# Editing an antibody Fv against a muconolactone isomerase domain-containing protein

Our target was a muconolactone isomerase domain-containing protein from Nitrososphaeria.

Target sequence: MLYLITGEWIEDPTVSLQEYATLWDQMVRPSLETLSNTADEKKTGGVFAGQRAGVLILDVSSHEEVGRFLGSLPFFGRIKWNVTPLQSYRSAIERDSKALGGKG

Starting Fv, numbered sequentially along each chain: VH: QVQLQQSGPEVVKPGASVKMSCKASGYTFTSYIMHWVRQKPGQGLDWIGYIYPLLGYADYDEKFKGKATLTSDTSTSTAYMELSSLRSEDTAVYYCARPGPGSGGWFTFDYWGQGTLVTVSS VL: DIVMTQSPDSLAVSLGERVTMNCKSSQSVYFSLLKKNYLAWYQQKPGQSPKLLIYWASTRASGVPDRFSGSGSGTDFTLTISSVQAEDVAVYYCQQSYNGATFGGGTKLEIK

Computed backbone of the complex, before any changes:
């Protein structure tokens, strides 16, 4: 099953530049390395250019596996996630054709 | 440098409630969830739930829903757990614990408080 | 609903001996997408809080001595102490993080 995942870094104005440098080394870089290993070769995701946000299409067997993948990322709790299941274009054509034609 | 300092021991009567604290230092409090874990005398460890201080979101193991309430105060970097309707079987040490960066994910507990002993006397 | 079962319940060994203890999960904790086993080991010395030793079945946590090692995959896991020292007197817990958090019943290590 395919899932569209978007994520945006949650800004916390109480975090200093020094604290962010620590979070980069401990959370952000290791998380981006995992995402790179998962998505870059397949071209199934990336960081929005110039932003602290990104997108991933993940092919897993259930929404529990999406949660397990994201929850294994060091920065999981610092990202605002949005997860949307995808339907194939062929399936959407077939369903809507039947509904509109009644016998299709 | 990461420290989780828990409030002192509590002795309470059955039916009472207790609220304990876990004060965090040495890290950005809002960057991590805080777990709570129970250890009954001479027994193992039970996960209770977590609080996410940045969003104020909490979630619980099913057997602690209605028993435990998790809150936090980001201005003092303190997590709280309230246990209600206490019974003798609730006598235990209660730990707060935080995940480590890259240490097996958000449900692997790398830093622990010293524990708060709650004794429910009959 | 993943149940963690540890064996033996207790061990008594001499200083310098090699020790193994086992942990079994009621279902697999291996995630094939990340190729990781969601299993951790903790040490709890008398009167102290638990301490993380091993995560992802075989990765030592920071500051943990090399004599501690973890192995196994899927449902069967082992913690090994290659040469037991006096400070290793503790209860050892395994824990799955595949679905929530569930701990084993513990293995108590004592020195003869």
């Amino acid at each position: 099953m395919l899932y569209l995942i978007t994520g945006e870094w949650i800004e916390d104005p109480t975090v200093s530049l020094q604290e962010y440098a620590t979070l980069w080394d401990q959370m952000v870089r290791p998380s981006l390395e995992t995402l790179s290993n998962t998505a870059d070769e397949k071209k199934t995701g990336g960081v929005f250019a110039g932003q602290r946000a990104g997108v991933l299409i993940l092919d897993v067997s259930s929404h529990e596996e999406v949660g397990r993948f994201l929850g294994s990322l060091p920065f999981f709790g610092r990202i605002k996630w949005n997860v949307t299941p995808l339907q194939s274009y062929r399936s959407a054509i077939e369903r809507d054709s039947k509904a509109l034609g009644g016998k299709g | 440098q990461v420290q989780l300092q828990q409030s002192g021991p509590e002795v309470v009567k059955p039916g009472a409630s207790v609220k304990m604290s876990c004060k965090a230092s040495g890290y950005t409090f809002t960057s991590y969830i805080m777990h709570w874990v129970r250890q009954k005398p001479g027994q193992g460890l039970d996960w209770i739930g977590y609080i996410y201080p940045l969003l104020g979101y909490a979630d619980y193991d099913e057997k602690f829903k209605g028993k435990a309430t998790l809150t936090s105060d980001t201005s003092t970097s303190t997590a709280y757990m309230e246990l209600s309707s206490l019974r003798s079987e609730d006598t235990a040490v209660y730990y707060c614990a935080r995940p480590g960066p890259g240490s097996g994910g958000w449900f692997t507990f790398d830093y622990w408080g010293q524990g708060t002993l709650v004794t429910v006397s009959s | 609903d993943i149940v963690m079962t540890q064996s033996p319940d207790s061990l008594a060994v001499s200083l310098g001996e090699r020790v193994t203890m086992n942990c079994k999960s009621s279902q697999s904790v291996y995630f094939s997408l990340l190729k990781k086993n969601y299993l951790a080991w903790y040490q709890q010395k008398p009167g102290q809080s638990p301490k993380l030793l091993i995560y992802w079945a075989s990765t030592r946590a920071s500051g943990v001595p090399d004599r501690f090692s973890g192995s196994g995959s899927g449902t069967d896991f082992t913690l090994t102490i290659s040469s037991v020292q006096a400070e290793d007197v503790a209860v050892y817990y395994c824990q799955q993080s595949y679905n929530g958090a569930t701990f084993g019943g513990g293995t108590k290590l004592e020195i003869k």

Every structure and binding effect I describe was predicted by computation, and none was measured.

## Step 1: Heavy-chain G105Q and F107G

Carrying heavy-chain G105Q and F107G, the modelled complex appeared more stable than the starting one. Gly105 had only grazed target Gly71. Gln105 made a backbone-to-backbone hydrogen bond with it, bonded to the backbone of target Pro74 and packed against target Phe76. Position 107 had no lasting contact before or after.

Elsewhere, heavy-chain Ser31, Ile33 and Leu54 gained packing, while Trp106 lost its packing against target Gly77. Glutamine plausibly suited this exposed backbone, although removing the phenylalanine may also have let the loop settle. Both edits went forward into the reference, meaning the best design so far.

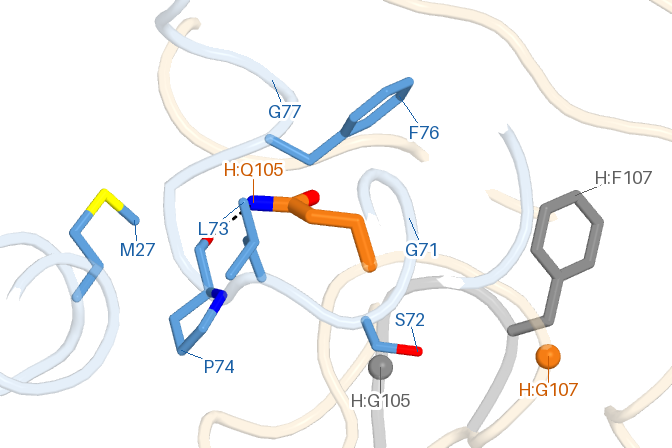
Heavy-chain G105Q and F107G near target Gly71, Pro74 and Phe76, with old side chains gray, new ones orange and target residues blue. These views use one predicted model apiece and draw its polar contacts as dashes; some don't hold up in repeat predictions, and the text doesn't count them.

## Step 2: Heavy-chain I33K and G104F

Predicted binding after heavy-chain I33K and G104F was far worse than that of the reference. Ile33 had rested against target Phe76, whereas Lys33 found no steady partner. Phe104 packed against target Pro74, which glycine had only brushed, but heavy-chain Gln105 and Trp106 lost hydrogen bonds to the target backbone. I suspect the new ring could not repay those losses.

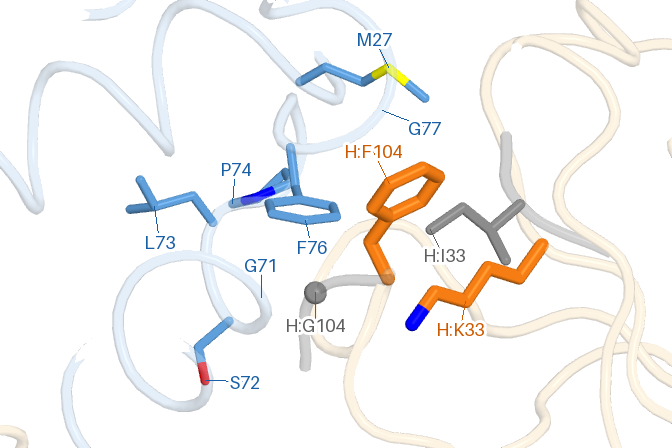
Heavy-chain I33K and G104F with target Gly71, Pro74 and Phe76.

## Step 3: Heavy-chain S31Q and light-chain Y98D

Within the binder, heavy-chain S31Q and light-chain Y98D sharply decreased predicted affinity. Ser31 had fitted against target Met27 and Arg78, while Tyr98 had held target Arg68 through packing and a backbone hydrogen bond. The variant could not be placed reliably, so its contacts and each edit's share of the loss remained unknown.

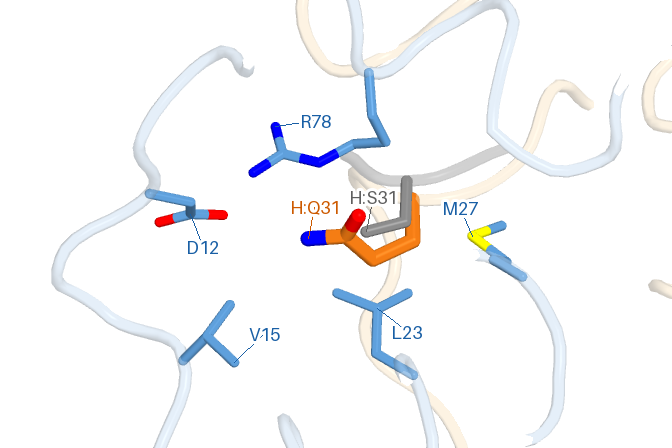
Heavy-chain S31Q beside target Met27 and Arg78.

## Step 4: Heavy-chain S31K and L55K

Heavy-chain S31K and L55K left the Fv a much weaker binder in the prediction. Ser31 had sat against target Met27 and Arg78, and Leu55 against target Ile10. Positive charges beside an arginine and a hydrophobic side chain could be costly, but with no trustworthy structure, that was conjecture.

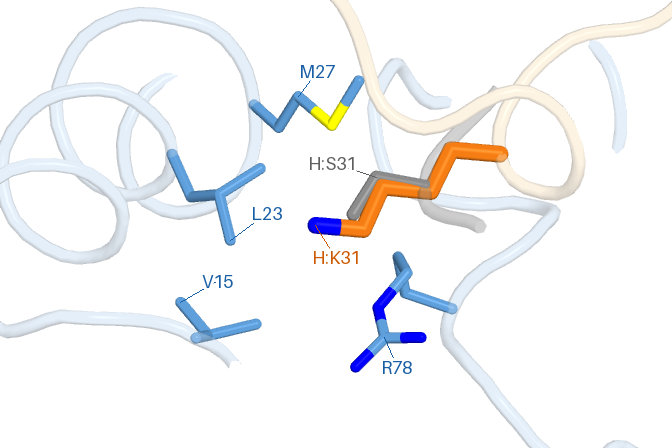
Heavy-chain S31K near target Leu23, Met27 and Arg78.

## Step 5: Heavy-chain T30V and L55F

Here was my read on the prediction for heavy-chain T30V and L55F: probably no real difference. Valine, lacking threonine's hydroxyl, gave up the hydrogen bond to target Asp12. Phe55 kept leucine's contact with target Ile10 and also reached target Lys80. The loss and gain may have cancelled, and the reference stood.

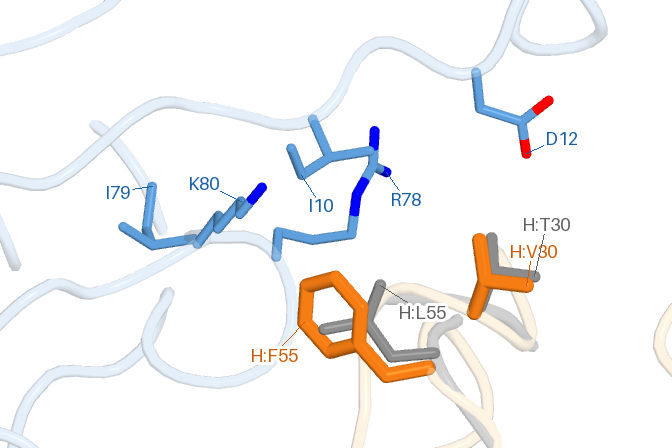
Heavy-chain T30V and L55F with target Ile10, Asp12 and Lys80.

## Step 6: Heavy-chain Y32K and Y52Q

It was the heavy-chain Y32K and Y52Q variant that came next, and its computed binding was weaker than the reference's. Tyr32 had hydrogen-bonded to target Gln26 and packed against target Met27; lysine merely skimmed the methionine. Gln52 kept tyrosine's contacts with target Gly77 but lost the bond to the backbone of target Ile79. Heavy-chain Ile33 also slipped off target Phe76. Either edit could have loosened the fit.

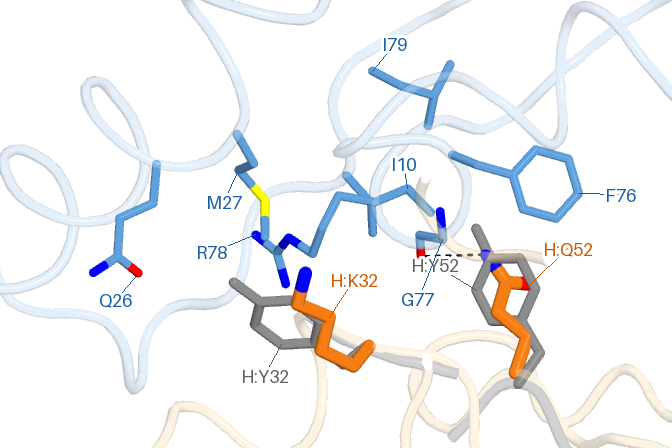
Heavy-chain Y32K and Y52Q with target Gln26, Met27, Gly77 and Ile79.

## Step 7: Heavy-chain S31E and L54M

With heavy-chain S31E and L54M, the predicted complex appeared far less stable than the reference. Ser31 and Leu54 had both leaned on target Arg78, with the leucine also covering target Ile10. You might expect glutamate to pair with that arginine, but no dependable arrangement emerged to show what either new side chain did.

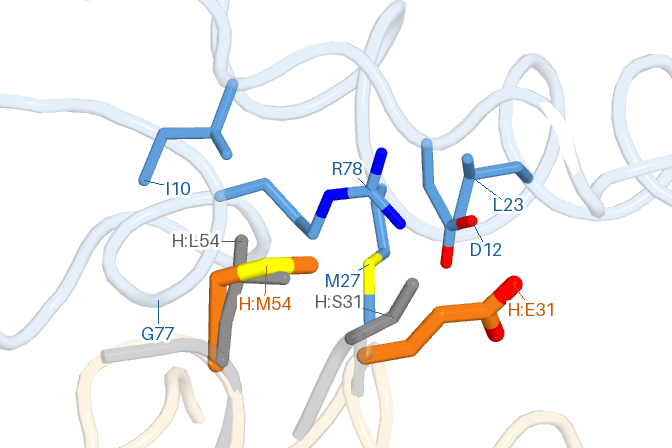
Heavy-chain S31E and L54M near target Ile10, Met27 and Arg78.

## Step 8: Heavy-chain I33M and light-chain F31W

After heavy-chain I33M and light-chain F31W, modelled binding was much worse than the reference's. Ile33 had contacted target Phe76, and Phe31 had lain across target Glu65, Arg68 and Phe69. Both replacements stayed hydrophobic, so shape may have mattered, though the variant's position on the target was too uncertain to tell.

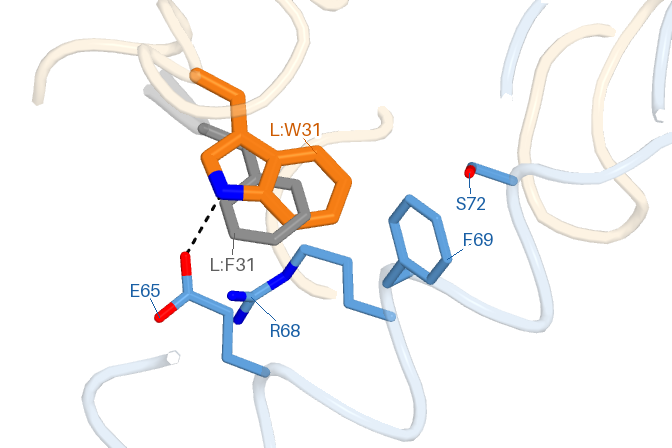
Light-chain F31W beside target Glu65, Arg68 and Phe69.

## Step 9: Light-chain Y38K and Y98D

Within the light chain, Y38K and Y98D greatly decreased the expected affinity. Both tyrosines had packed against target Arg68, and Tyr38 had also packed against and hydrogen-bonded to target Ser72. Aromatic rings offer arginine a broad surface that these charged replacements probably could not match. No credible binding geometry was available to confirm that.

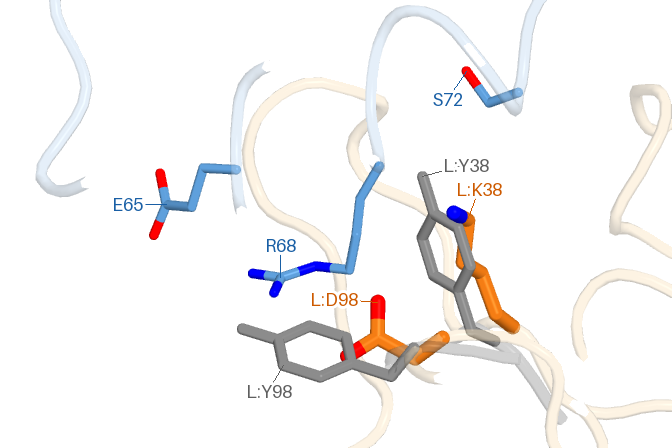
Light-chain Y38K and Y98D with target Arg68 and Ser72.

## Step 10: Light-chain L33V and N99E

Light-chain L33V and N99E left the Fv about as good a binder, by prediction. The shorter Val33 kept target Phe69 but no longer reached target Leu58. Glu99 lost asparagine's faint touch on target Arg68, and heavy-chain Leu55 came away from target Ile10. Those contacts seemed dispensable here, and the reference was unchanged.

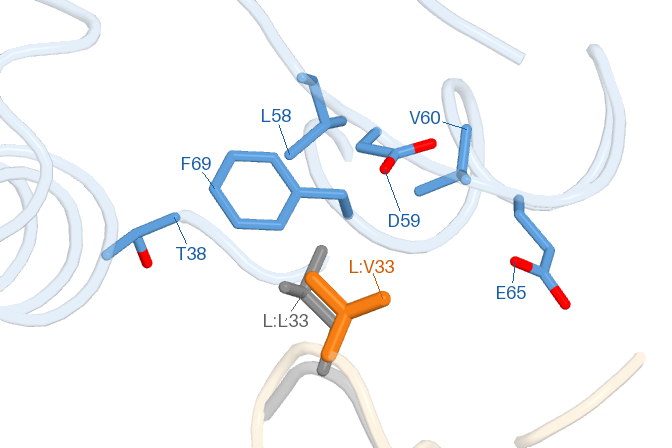
Light-chain L33V near target Leu58 and Phe69.

## Step 11: Heavy-chain T28I and W106L

My read on heavy-chain T28I and W106L: probably a large gain in predicted affinity. Thr28 had hardly met target Val15, Glu19 and Leu23, whereas Ile28 packed against them, plausibly because a larger nonpolar side chain suited that mostly hydrophobic patch.

Leu106 lost tryptophan's contact with target Gly67 but kept the packing against target Gly71 and Phe76 and the backbone bond to Gly71. At target Arg78, heavy-chain Tyr52 gained a bond to the backbone, while heavy-chain Ser31 lost its packing. The edits entered the reference together, so neither could claim sole credit.

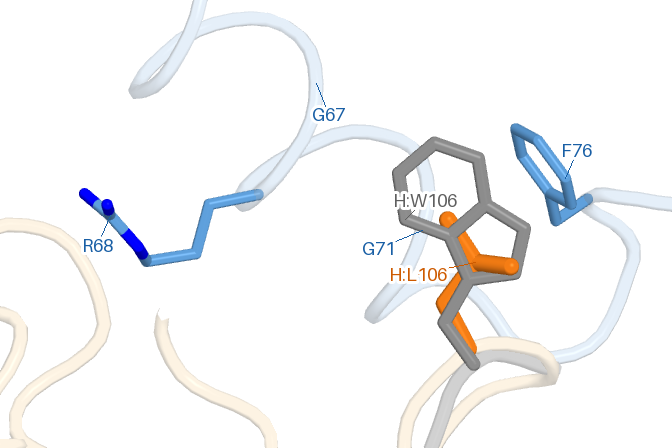
Heavy-chain W106L with target Gly67, Gly71 and Phe76.

## Step 12: Heavy-chain Y32W and light-chain L33G

The variant assessed here carried heavy-chain Y32W and light-chain L33G, and its predicted binding was far weaker than the reference's. Trp32 packed against target Gln26 and Met27 but lacked tyrosine's hydrogen bond to Gln26. Gly33 surrendered leucine's packing against target Leu58 and Phe69. Heavy-chain Tyr52 and Gln105 also lost contacts, and new packing by heavy-chain Ser31 and light-chain Phe31 apparently did not compensate.

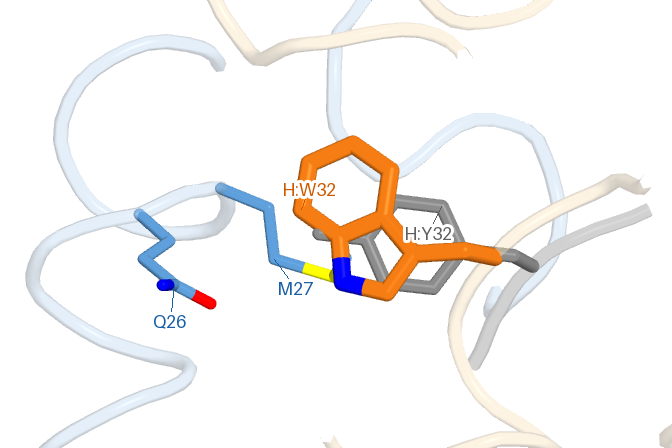
Heavy-chain Y32W beside target Gln26 and Met27.

## Step 13: Heavy-chain Y52K and L54I

Carrying heavy-chain Y52K and L54I, the modelled complex appeared more stable than the reference. Tyr52 had packed against target Ile10 and Gly77 and bonded to the target backbone from Gly77 to Ile79. Lys52 bonded to the backbone of target Phe76 and Ile79 and lay against Phe76 and Gly77. A flexible chain tipped with an ammonium group may have suited those carbonyls.

Ile54 preserved leucine's contacts with target Ile10 and Arg78, and heavy-chain Leu55 picked up target Lys80. Both edits were carried forward.

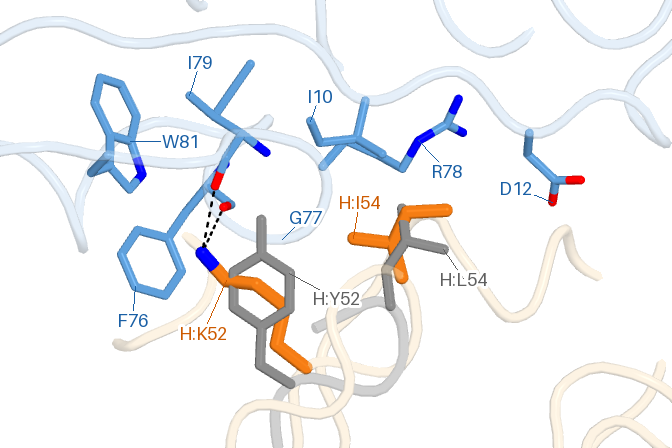
Heavy-chain Y52K and L54I with target Ile10, Phe76, Arg78 and Ile79.

## Step 14: Heavy-chain S31R and light-chain Y98V

Computed binding after heavy-chain S31R and light-chain Y98V was far worse than that of the reference. Arg31 added packing against target Leu23 and Arg78, while the hydrogen bond to Arg78 passed from Ser31 to heavy-chain Thr30. Heavy-chain Ile28 lost target Val15 and Leu23, which suggested crowding by the long arginine. Val98 kept tyrosine's kinds of contact with target Arg68, though with a smaller side chain.

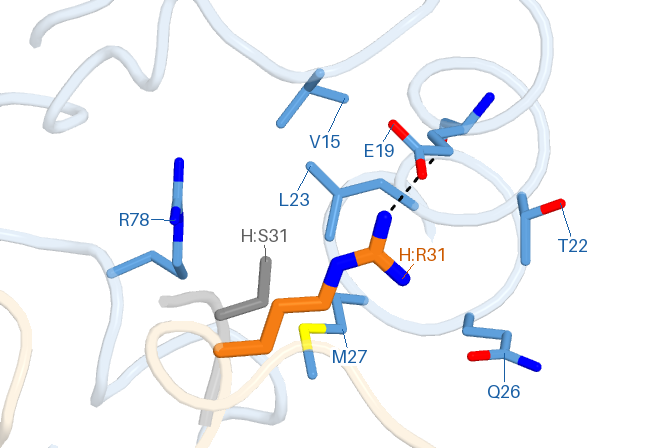
Heavy-chain S31R among target Val15, Leu23, Met27 and Arg78.

## Step 15: Heavy-chain T30I and K52Y

Within the heavy chain, T30I and K52Y decreased predicted affinity. Ile30 packed against target Asp12 and Arg78 but could not supply threonine's hydrogen bond to the aspartate. The restored Tyr52 made the same contacts as lysine. That pointed toward the missing hydroxyl, yet losing it had been tolerated in step 5, so removing lysine's charge may also have mattered.

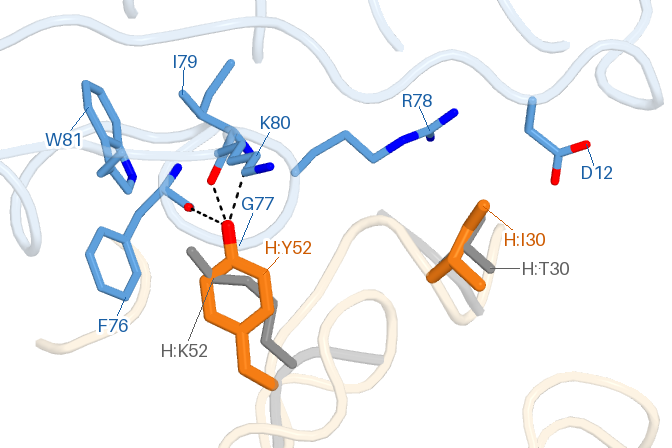
Heavy-chain T30I and K52Y with target Asp12, Phe76 and Ile79.

## Step 16: Heavy-chain I28L and light-chain Y98D

Heavy-chain I28L and light-chain Y98D left the Fv a weaker predicted binder. Leu28 covered the same target residues as isoleucine. Asp98 still packed against target Arg68 and exchanged the backbone hydrogen bond for a salt bridge. Light-chain Tyr38 gained a bond to that arginine's backbone, while heavy-chain Thr30 lost packing against target Asp12. These contacts did not clearly explain the decline; perhaps stripping water from aspartate cost more than the salt bridge returned.

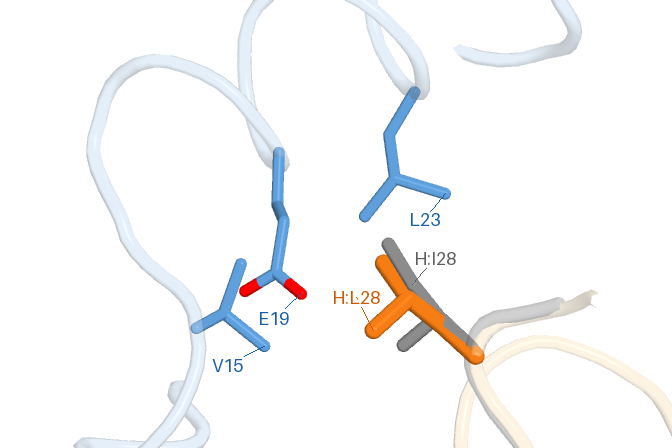
Heavy-chain I28L beside target Val15, Glu19 and Leu23.

## Step 17: Heavy-chain Y32R and L55T

Here was my read on heavy-chain Y32R and L55T: probably a loss in modelled affinity. Arg32 reproduced tyrosine's contacts with target Gln26 and Met27, but Thr55 gave up leucine's packing against target Lys80. Heavy-chain Thr30 and Ile33 lost packing too, and Ser31 lost its bond to target Arg78, suggesting that their loop fitted less snugly.

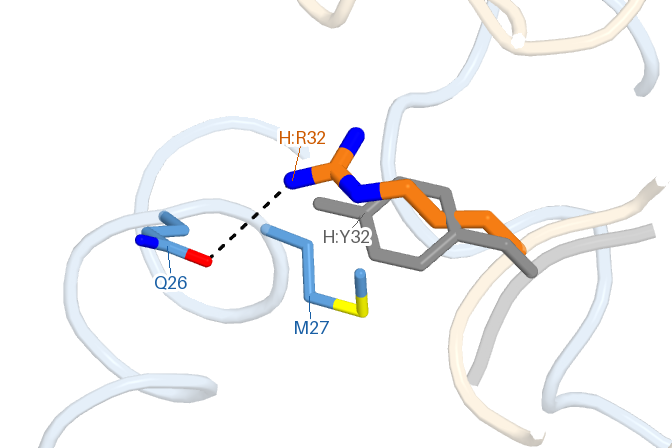
Heavy-chain Y32R with target Gln26 and Met27.

## What this target wanted from a binder

The best design came from step 13 and was predicted to bind far better than the start. It carried heavy-chain T28I, Y52K, L54I, G105Q, W106L and F107G, with the light chain unchanged.

Final sequence: VH: QVQLQQSGPEVVKPGASVKMSCKASGYIFTSYIMHWVRQKPGQGLDWIGYIKPILGYADYDEKFKGKATLTSDTSTSTAYMELSSLRSEDTAVYYCARPGPGSGQLGTFDYWGQGTLVTVSS VL: DIVMTQSPDSLAVSLGERVTMNCKSSQSVYFSLLKKNYLAWYQQKPGQSPKLLIYWASTRASGVPDRFSGSGSGTDFTLTISSVQAEDVAVYYCQQSYNGATFGGGTKLEIK

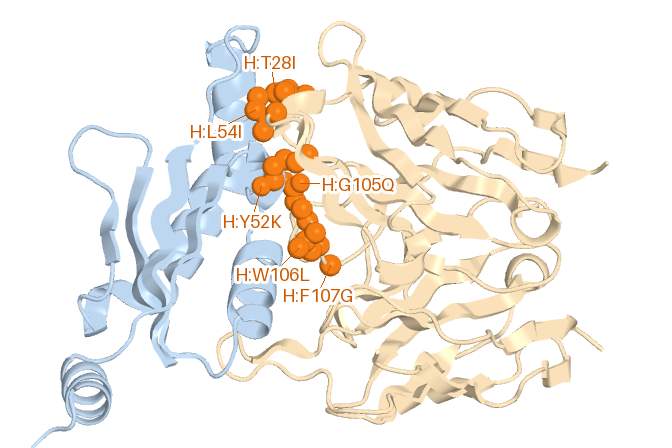
The whole final complex, with the target pale blue, the binder pale orange and side chains that differ from the start as orange spheres.

Because edits came in pairs, my conclusions about single positions were inferences. Along the target stretch from Gly71 to Ile79, the predictions favored hydrogen bonds to the backbone from heavy-chain Lys52, Gln105 and the main chain of Leu106, with glycine at 107. Those bonding residues also surrounded target Phe76, together with heavy-chain Ile33 and Tyr50.

They favored hydrophobic side chains nearby: heavy-chain Ile28 on target Val15 and Leu23, Ile54 on target Ile10, and Leu55 along target Lys80. Heavy-chain Thr30, Ser31 and Tyr32, all bearing hydroxyls, bonded to target Asp12, Arg78 and Gln26, respectively. Around target Arg68 and Phe69, they favored keeping the light-chain aromatics Phe31, Tyr38 and Tyr98, along with aliphatic residues at light-chain 33 and 34.

What they argued against most consistently was a long side chain at heavy-chain 31, whatever its charge, and replacing heavy-chain Ile33, heavy-chain Tyr32 or light-chain Tyr98, even when the replacement offered a salt bridge.